# A nanobody against a phage DNA-binding protein

The surface covered by this nanobody spanned several helices and a long, acidic tail, mixing hydrophobic side chains with charged ones. It belonged to a DNA-binding protein from Caudoviricetes, the tailed phages.

Target: MTMQHSTAEKRKRAERLVENLPDMLTASEVMEFFRVSRTTVGEWLKNGSLPGSMKIGRDWRIPKTDIIDLAIKMYGNTEETGEED

Starting nanobody: QVQLQESGGGLVQAGGSLRVSCAASGRGASSATMAWFRQAPGKEREFLAAMNSDGFTLYGDSVRGRFTISRDYAKNSVDLQLDGLRPEDTAVYYCAAMLLVRRRGRLELRFYWGQGTQVTVSS

This is the structural model for those sequences.
């Protein structure tokens, strides 16, 4: 029997994935989490992929909820692999 | 663990097209989110496109409309069609597989990278 993850399950898994991130992220922290360049994060900020973000002075503040929403889209049905140490 | 092998790079004139391919194998490969990145000399690695196991796609803005990601789930391969190539697209193109790994009770995002394939666009 093949089962798909529900919306609630996808969100719970994404929340676990990001549990150690701050509630508001800098662009650098987003770069590190997704392994992408500053240019890519800038593009995501401009195109609405991180819609709750706000610019404070010269810096961006990205809410963790935006990271959760993107992770749900990207990894919501990805199976877990690996093992504990 | 996942093993990745890219192919399809080469030399092409400006305005031309290439198709780069990535074959994935190993535990978790079929459920992984597959992505393409590139890195030009002296530049940071740049995200191009991703496709998850369900067909959701995400593109970088700089390549939207010119590059198309596709995935063959039966062969466990992901392709990137590169159209309208320009000299500034010259780079090593890397395939990546992104998996969820549980380690020490924590859920982590893990990246597996291919060796890369060179794309060179002449003027």
């Amino acid at each position: 029997m093949t089962m798909q993850h529900s919306t609630a399950e996808k969100r719970k898994r994404a929340e676990r994935l990001v549990e150690n991130l701050p509630d508001m992220l800098t662009a650098s922290e987003v770069m590190e989490f997704f392994r992408v360049s500053r240019t890519t994060v800038g593009e995501w900020l401009k195109n609405g992929s991180l819609p709750g973000s706000m610019k404070i002075g010269r810096d961006w503040r990205i809410p963790k909820t935006d990271i959760i929403d993107l992770a749900i889209k990207m990894y919501g049905n990805t199976e877990e692999t690996g093992e504990e140490d | 663990q996942v093993q990745l092998q890219e192919s399809g790079g080469g030399l092409v004139q400006a305005g031309g097209s290439l198709r780069v391919s990535c074959a994935a194998s190993g535990r978790g490969a079929s459920s992984a989110t597959m992505a393409w990145f590139r890195q030009a000399p002296g530049k940071e690695r740049e995200f191009l496109a991703a496709m998850n196991s369900d067909g959701f796609t995400l593109y970088g803005d700089s390549v939207r409309g010119r590059f198309t990601i596709s995935r063959d789930y039966a062969k466990n391969s992901v392709d990137l069609q590169l159209d309208g190539l320009r000299p500034e697209d010259t780079a090593v193109y890397y395939c990546a597989a992104m998996l969820l790994v549980r380690r020490r009770g924590r859920l982590e995002l893990r990246f597996y990278w291919g060796q890369g394939t060179q794309v060179t666009v002449s003027s």

Numbering runs sequentially along each chain rather than following an antibody scheme. Nothing here was measured: the structures were predicted, and each replacement's effect was inferred from how the modelled interface was rated.

## Trial 1: M98->W

We begin in CDR3, where M98 rested against the target's Y75. With M98->W, the nanobody was far less likely to bind, by the model. No reliable arrangement of the complex emerged, perhaps because the rigid indole could not fit where flexible methionine had. The starting sequence remained the working design.

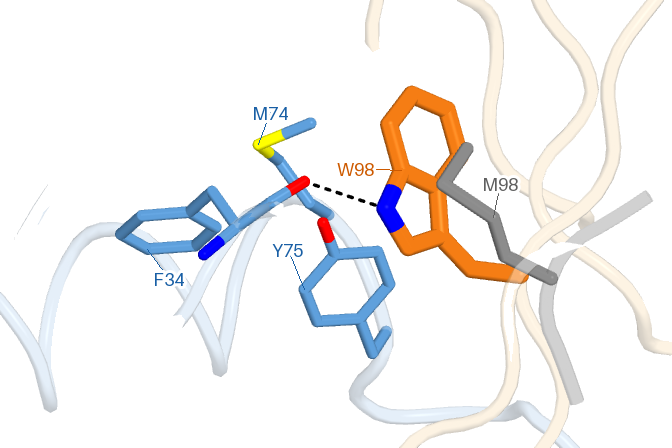
M98->W near the target's F34, M74 and Y75, with the old side chain gray, the new one orange and target residues blue. Only one of the repeated predictions is pictured each time, with dashes for its possible hydrogen bonds; the discussion ignores those that don't recur across predictions.

## Trial 2: R27->K

In CDR1, R27 only grazed the target's T81. R27->K left predicted binding essentially unchanged. Lysine kept both the positive charge and the faint contact, which probably explains the indifference. It was not adopted.

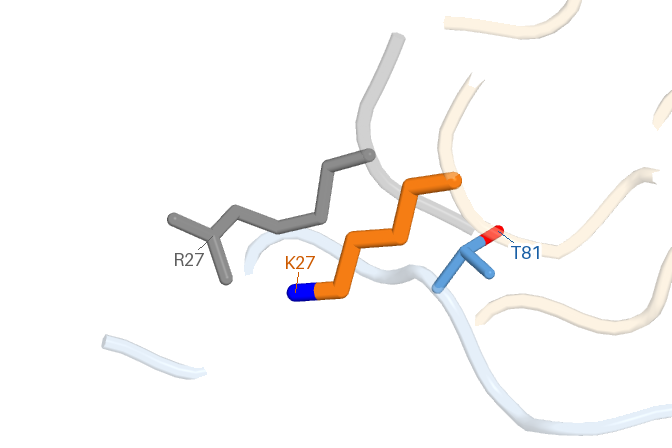
R27->K beside the target's T81.

## Trial 3: L100->I

L100->I changed a CDR3 residue that lay against the target's L17, T78 and E80 and shared a backbone hydrogen bond with T81. The variant outperformed in silico and became the working design.

Isoleucine kept the T78 contact and the backbone bond but gave up L17 and E80, while the binder's L109 gained contact with the target's L17 and F33. Branching closer to the backbone may have let the loop settle better.

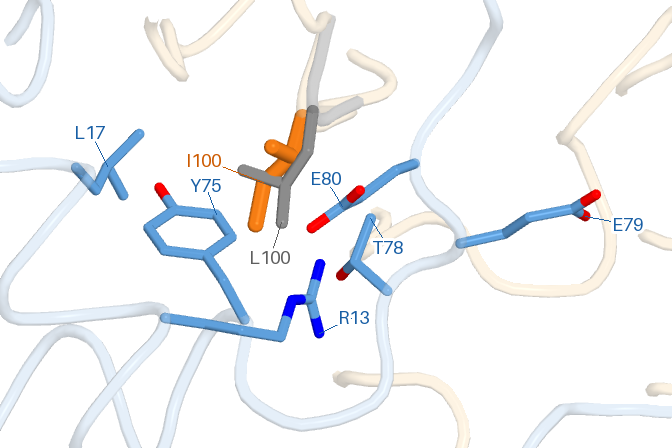
L100->I among the target's R13, L17, Y75 and T78 to E80.

## Trial 4: T33->V, L58->Y, R102->Y, R104->H

Before these replacements, T33 in CDR1 hydrogen-bonded to the target's M74 backbone and touched Y75, and L58 in CDR2 met W44 and M74. In CDR3, R102 formed a salt bridge with the target's E80, close to R16, while R104 had no stable partner.

The combination was computed to be highly unfavorable and was dropped. It gave no dependable complex. Removing positive charge beside an acidic tail may have hurt, but no replacement was isolated.

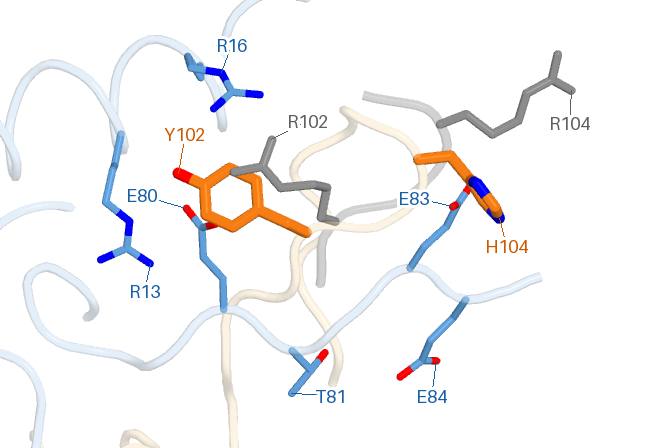
R102->Y and R104->H laid onto the earlier design's pose, near the target's R13, R16, E80, T81, E83 and E84.

## Trial 5: R27->F, N52->G, L107->V, Y112->E

R27 skimmed the target's T81, and N52 in CDR2 hydrogen-bonded to the K73 backbone. In CDR3, L107 sat on the target's R13, R16 and L17, while Y112 made no lasting contact.

This set was predicted to diminish binding sharply and was discarded. The model could not place the nanobody with confidence. Glycine cannot make asparagine's side-chain bond and valine has less reach than leucine, so either might have contributed.

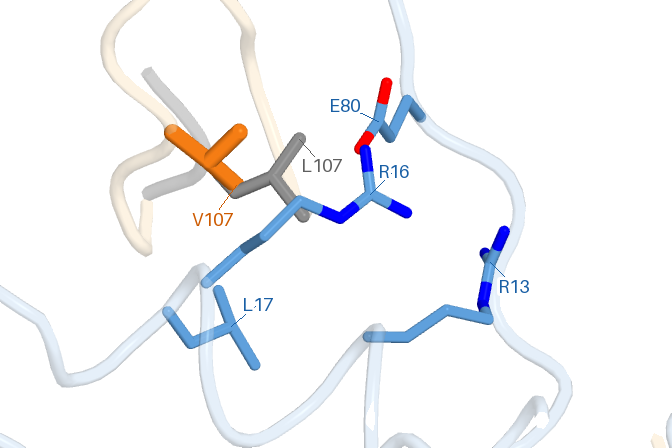
L107->V near the target's R13, R16, L17 and E80.

## Trial 6: T33->A, A50->L, R103->K, L109->Q

T33 bonded to the target's M74 backbone and touched Y75, while A50 in CDR2 scarcely reached M74. In CDR3, R103 brushed the target's E84 and D85, and L109 lay against L17, F33 and Y75.

Together, the replacements were predicted to boost binding greatly, and all were carried into the working design.

A33 lost the threonine's bond, but L50 now pressed against the target's M74, and K103 formed a salt bridge with E83. Q109 stayed against the target's F33 and Y75 while hydrogen-bonding to the backbone of the former and to the latter. Elsewhere, the binder's D54 gained a bond to the target's N77 backbone, and I100 reached R13. Better packing and added polar bonds plausibly both helped, though this trial could not divide the credit.

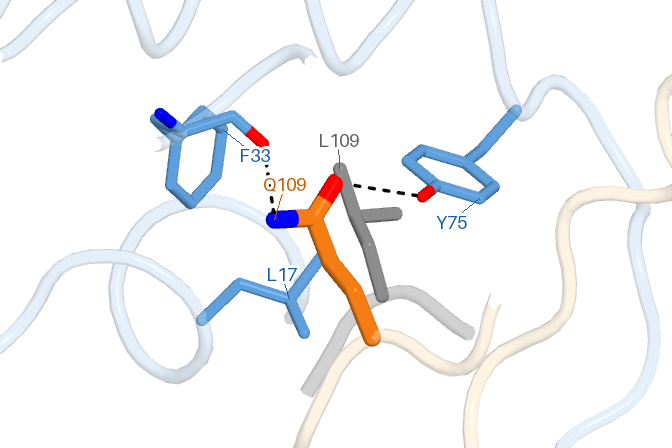
L109->Q with the target's L17, F33 and Y75.

## Trial 7: R106->K

R106, in CDR3, made only glancing contact with the target's R16 and E19. R106->K performed about the same in silico and was not kept. Lysine brushed those residues and N20, suggesting that either basic side chain suited this loosely engaged position.

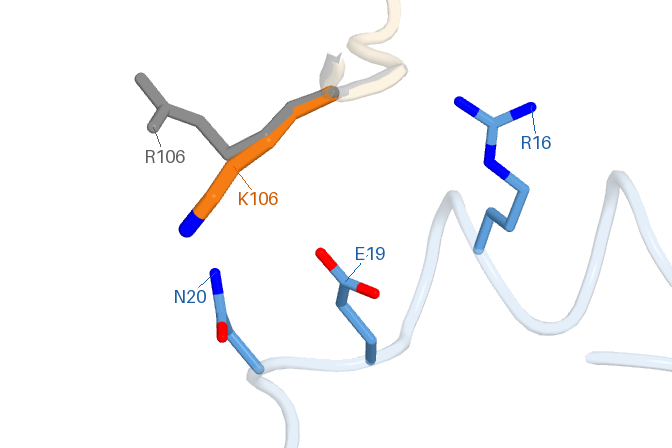
R106->K near the target's R16, E19 and N20.

## Trial 8: K103->R, Q109->E, R110->E, F111->Y

All of these lay in CDR3. K103 and R110 formed salt bridges with the target's E83, Q109 bonded to F33 and Y75, and F111 leaned on F34 and R35.

The variant was predicted to bind much more weakly, so the working design stood. The salt bridges and the hydrogen bonds of position 109 vanished, and Y111 retained only the target's R35. Adding acids near an acidic tail probably cost something, and glutamate cannot donate a hydrogen bond as glutamine does.

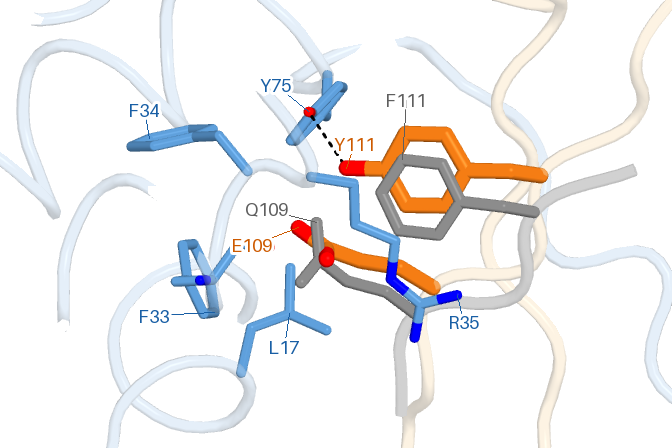
Q109->E and F111->Y near the target's L17, F33, F34, R35 and Y75.

## Trial 9: L50->F, N52->Y, S53->G, G105->D

In CDR2, L50 contacted the target's M74, N52 bonded to the K73 backbone, and S53 lightly touched N77 and T78. The backbone of G105, in CDR3, hydrogen-bonded to the target's R16.

By the model, this variant was far less likely to bind, and it was set aside. No trustworthy pose was found. The new aromatic rings may have crowded CDR2 against the target.

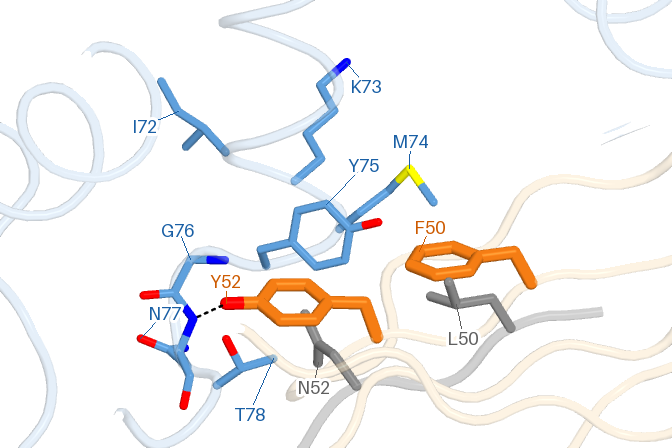
N52->Y and L50->F beside the target's stretch from I72 to T78.

## Trial 10: A33->T, N52->E, L107->F, Q109->V

A33 was just within reach of the target's M74 and T78, and N52 bonded to the K73 backbone. L107 covered the target's R13, R16, L17 and E80, and Q109 bonded to F33 and Y75.

The set underperformed badly in silico and was not retained. Its placement was too uncertain to read contacts from, although losing the amide donors at 52 and 109 was a plausible cause.

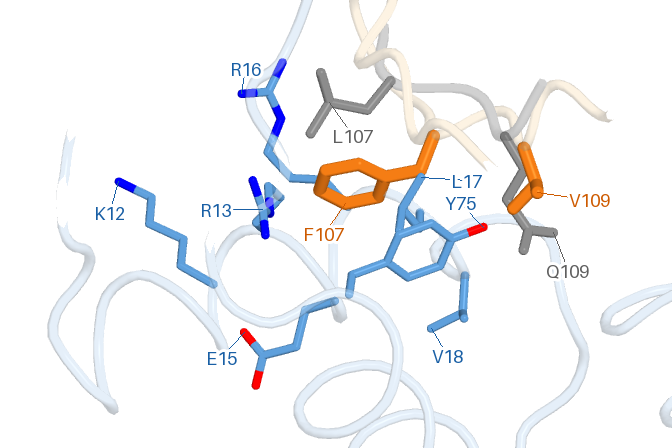
L107->F and Q109->V laid onto the earlier design's pose, near the target's K12, R13, E15 to V18 and Y75.

## Trial 11: L50->F

Here L50->F came alone, at the CDR2 position facing the target's M74. It was computed to be strongly unfavorable, and leucine stayed.

Phenylalanine still touched M74, but contacts shifted around it. The binder's D54 lost its bond to the target's N77 backbone, its I100 left R13, and its framework E44 left S37. Despite new contacts elsewhere, the larger ring seemed to disturb the overall fit.

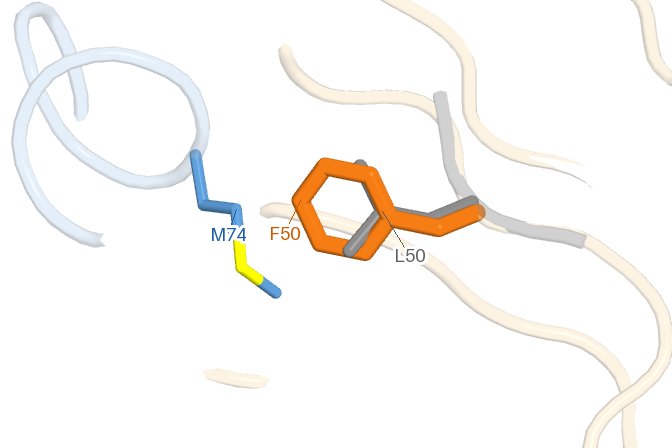
L50->F against the target's M74.

## Trial 12: S31->I, L99->R, L107->G, F111->Q

S31, in CDR1, hydrogen-bonded with the target's T78 and E79. In CDR3, L99 grazed the target's Y75 and T78, L107 lay across R13, R16, L17 and E80, and F111 met F34 and R35.

Much weaker binding was predicted, and the working design was unchanged. The nanobody moved to a different pose, with G107 bonding to the target's G48 and Q111 meeting M54 and K55, while I31 and R99 found no steady partners. Stripping hydrophobic side chains from CDR3 may have released it from the original site.

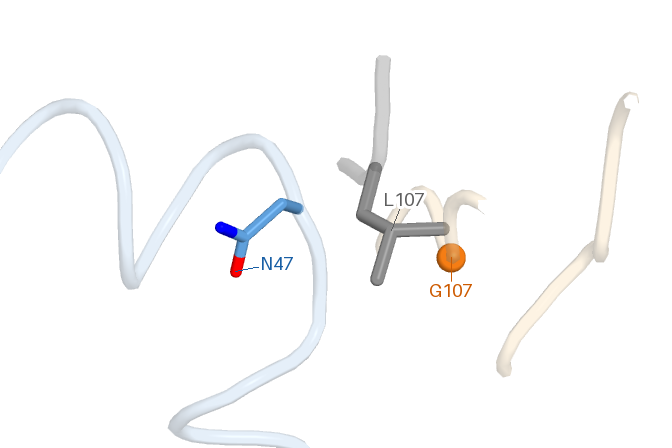
L107->G near the target's N47, with the old binder laid onto the new pose.

## Trial 13: G28->I, A32->N, L99->S, G105->D

G28 and A32, in CDR1, lightly touched the target's T81 and T78 respectively. L99 skimmed the target's Y75 and T78, and G105 made its backbone bond to R16.

These replacements were predicted to diminish binding severely and were left behind. D105 merely brushed the target's R16, forming no salt bridge, and the binder's S31 lost its bonds to T78 and E79. Replacing glycines may have restricted the shapes the loops could take.

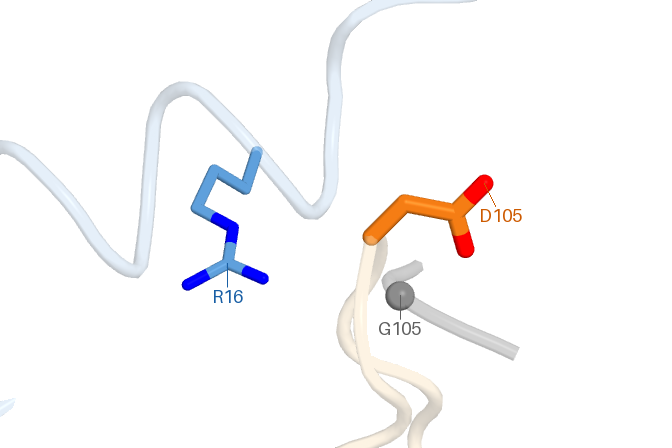
G105->D beside the target's R16.

## Trial 14: L50->K

L50->K put a charge where leucine lay against the target's M74. The result fell far short of the working design in silico and was rejected. No convincing complex formed, probably because a hydrophobic contact is a costly place to bury a charge.

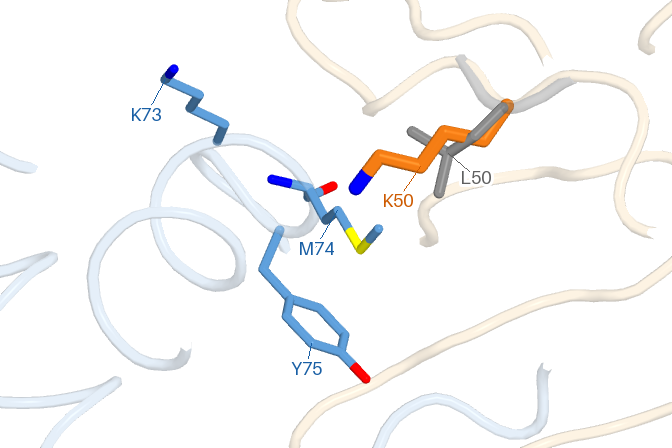
L50->K laid onto the earlier design's pose, near the target's K73, M74 and Y75.

## Trial 15: R27->N, D54->N, V101->E, L107->W

In the working design, R27 now touched the target's T81, bonded to the G82 backbone and formed a salt bridge with E84. D54 in CDR2 bonded to the target's N77, V101 in CDR3 grazed T81, and L107 covered R13, R16, L17 and E80.

The model rated this variant far less likely to bind, so it went no further. Its pose was unresolved. An extra acid near the tail and a bulky ring at 107 were both possible causes.

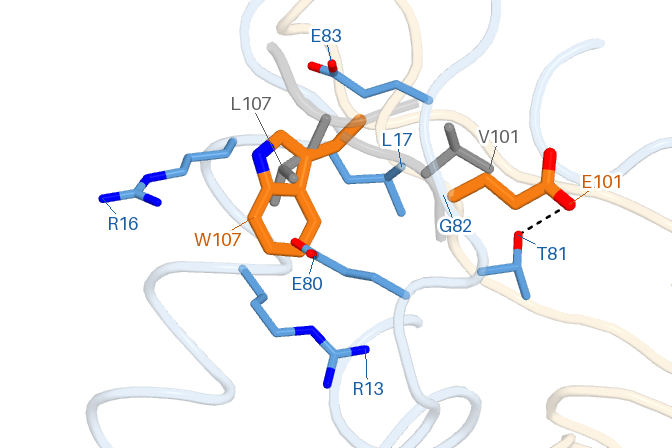
L107->W and V101->E near the target's R13, R16, L17 and E80 to E83.

## Trial 16: R27->L

R27->L removed the arginine that engaged the target's T81, G82 and E84. The variant was predicted to bind more tightly and became the working design.

L27 itself had no steady target contact. The binder's S30 took over from S31 at the target's E79, making a backbone hydrogen bond, and N52 gained contact with Y75. Any benefit was presumably indirect, through a rearranged CDR1; the contacts did not fully explain it.

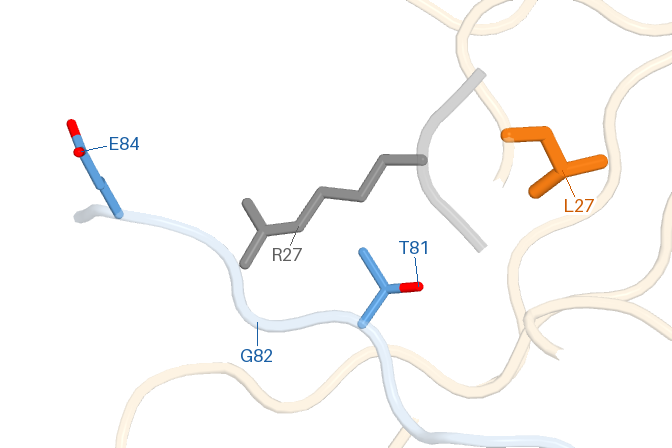
R27->L with the target's T81, G82 and E84.

## Trial 17: Q109->M

Q109 touched and hydrogen-bonded to the target's F33 and Y75. Q109->M proved highly unfavorable in the calculation, and glutamine was kept.

Methionine preserved the packing but lost the hydrogen bonds. Neighboring loops shifted too: the binder's S30 left the target's E79, which S31 regained, and D54 picked up a salt bridge with K10. Since the two side chains are similar in size, the amide's bonds were the likely difference.

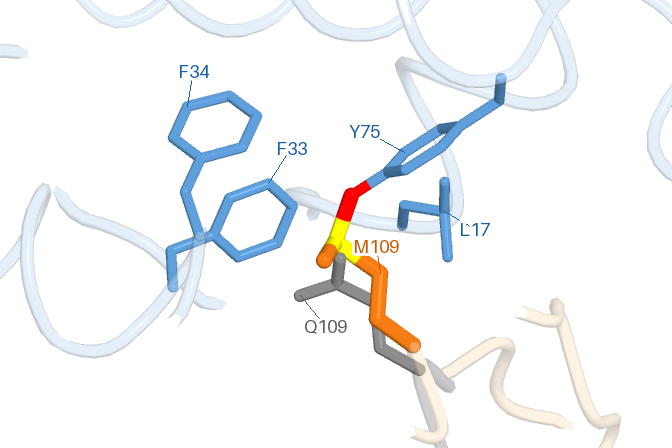
Q109->M among the target's L17, F33, F34 and Y75.

## What this target wants

The best design came from trial 16 and carried R27->L, T33->A, A50->L, L100->I, R103->K and L109->Q. It had a confidently modelled interface and was predicted to bind far more tightly than the start.

Final nanobody: QVQLQESGGGLVQAGGSLRVSCAASGLGASSAAMAWFRQAPGKEREFLALMNSDGFTLYGDSVRGRFTISRDYAKNSVDLQLDGLRPEDTAVYYCAAMLIVRKRGRLEQRFYWGQGTQVTVSS

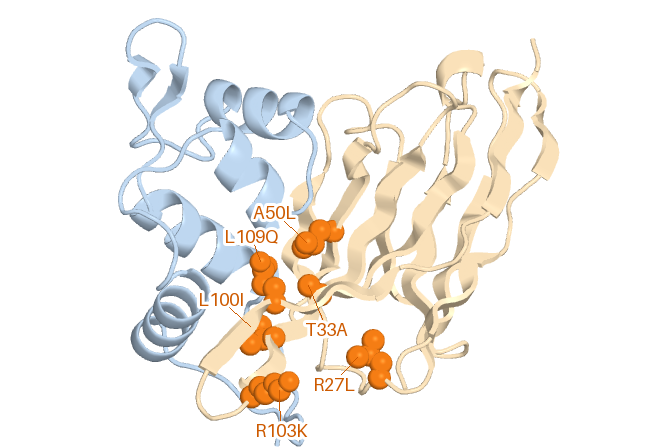
The final complex, with the target pale blue, the binder pale orange and side chains that differ from the start as orange spheres.

The predictions favored close-fitting, nonaromatic hydrophobic side chains around the target's M74 and Y75: leucine at 50, methionine at 98 and isoleucine at 100. They also favored glutamine at 109, able both to pack and to hydrogen-bond at the target's F33 and Y75. At 27, leucine was preferred despite making no steady contact.

Other positions carried the modelled interface but were not tested alone. The binder's N52 and D54 supplied polar bonds to the target's K73, M74 and N77, while L107 covered R13 and R16. The binder's F37 and F47 met the target's V36, and its F56 met K73 and M74. Arginines at 102, 104 and 110 paired with the target's acidic tail.

The clearest things to avoid, by these predictions, were large rings at 50 or 98, lysine at 50, and loss of the amide at 109. Adding acids to CDR3 or replacing L107 also looked unfavorable, though that evidence came only from combined replacements.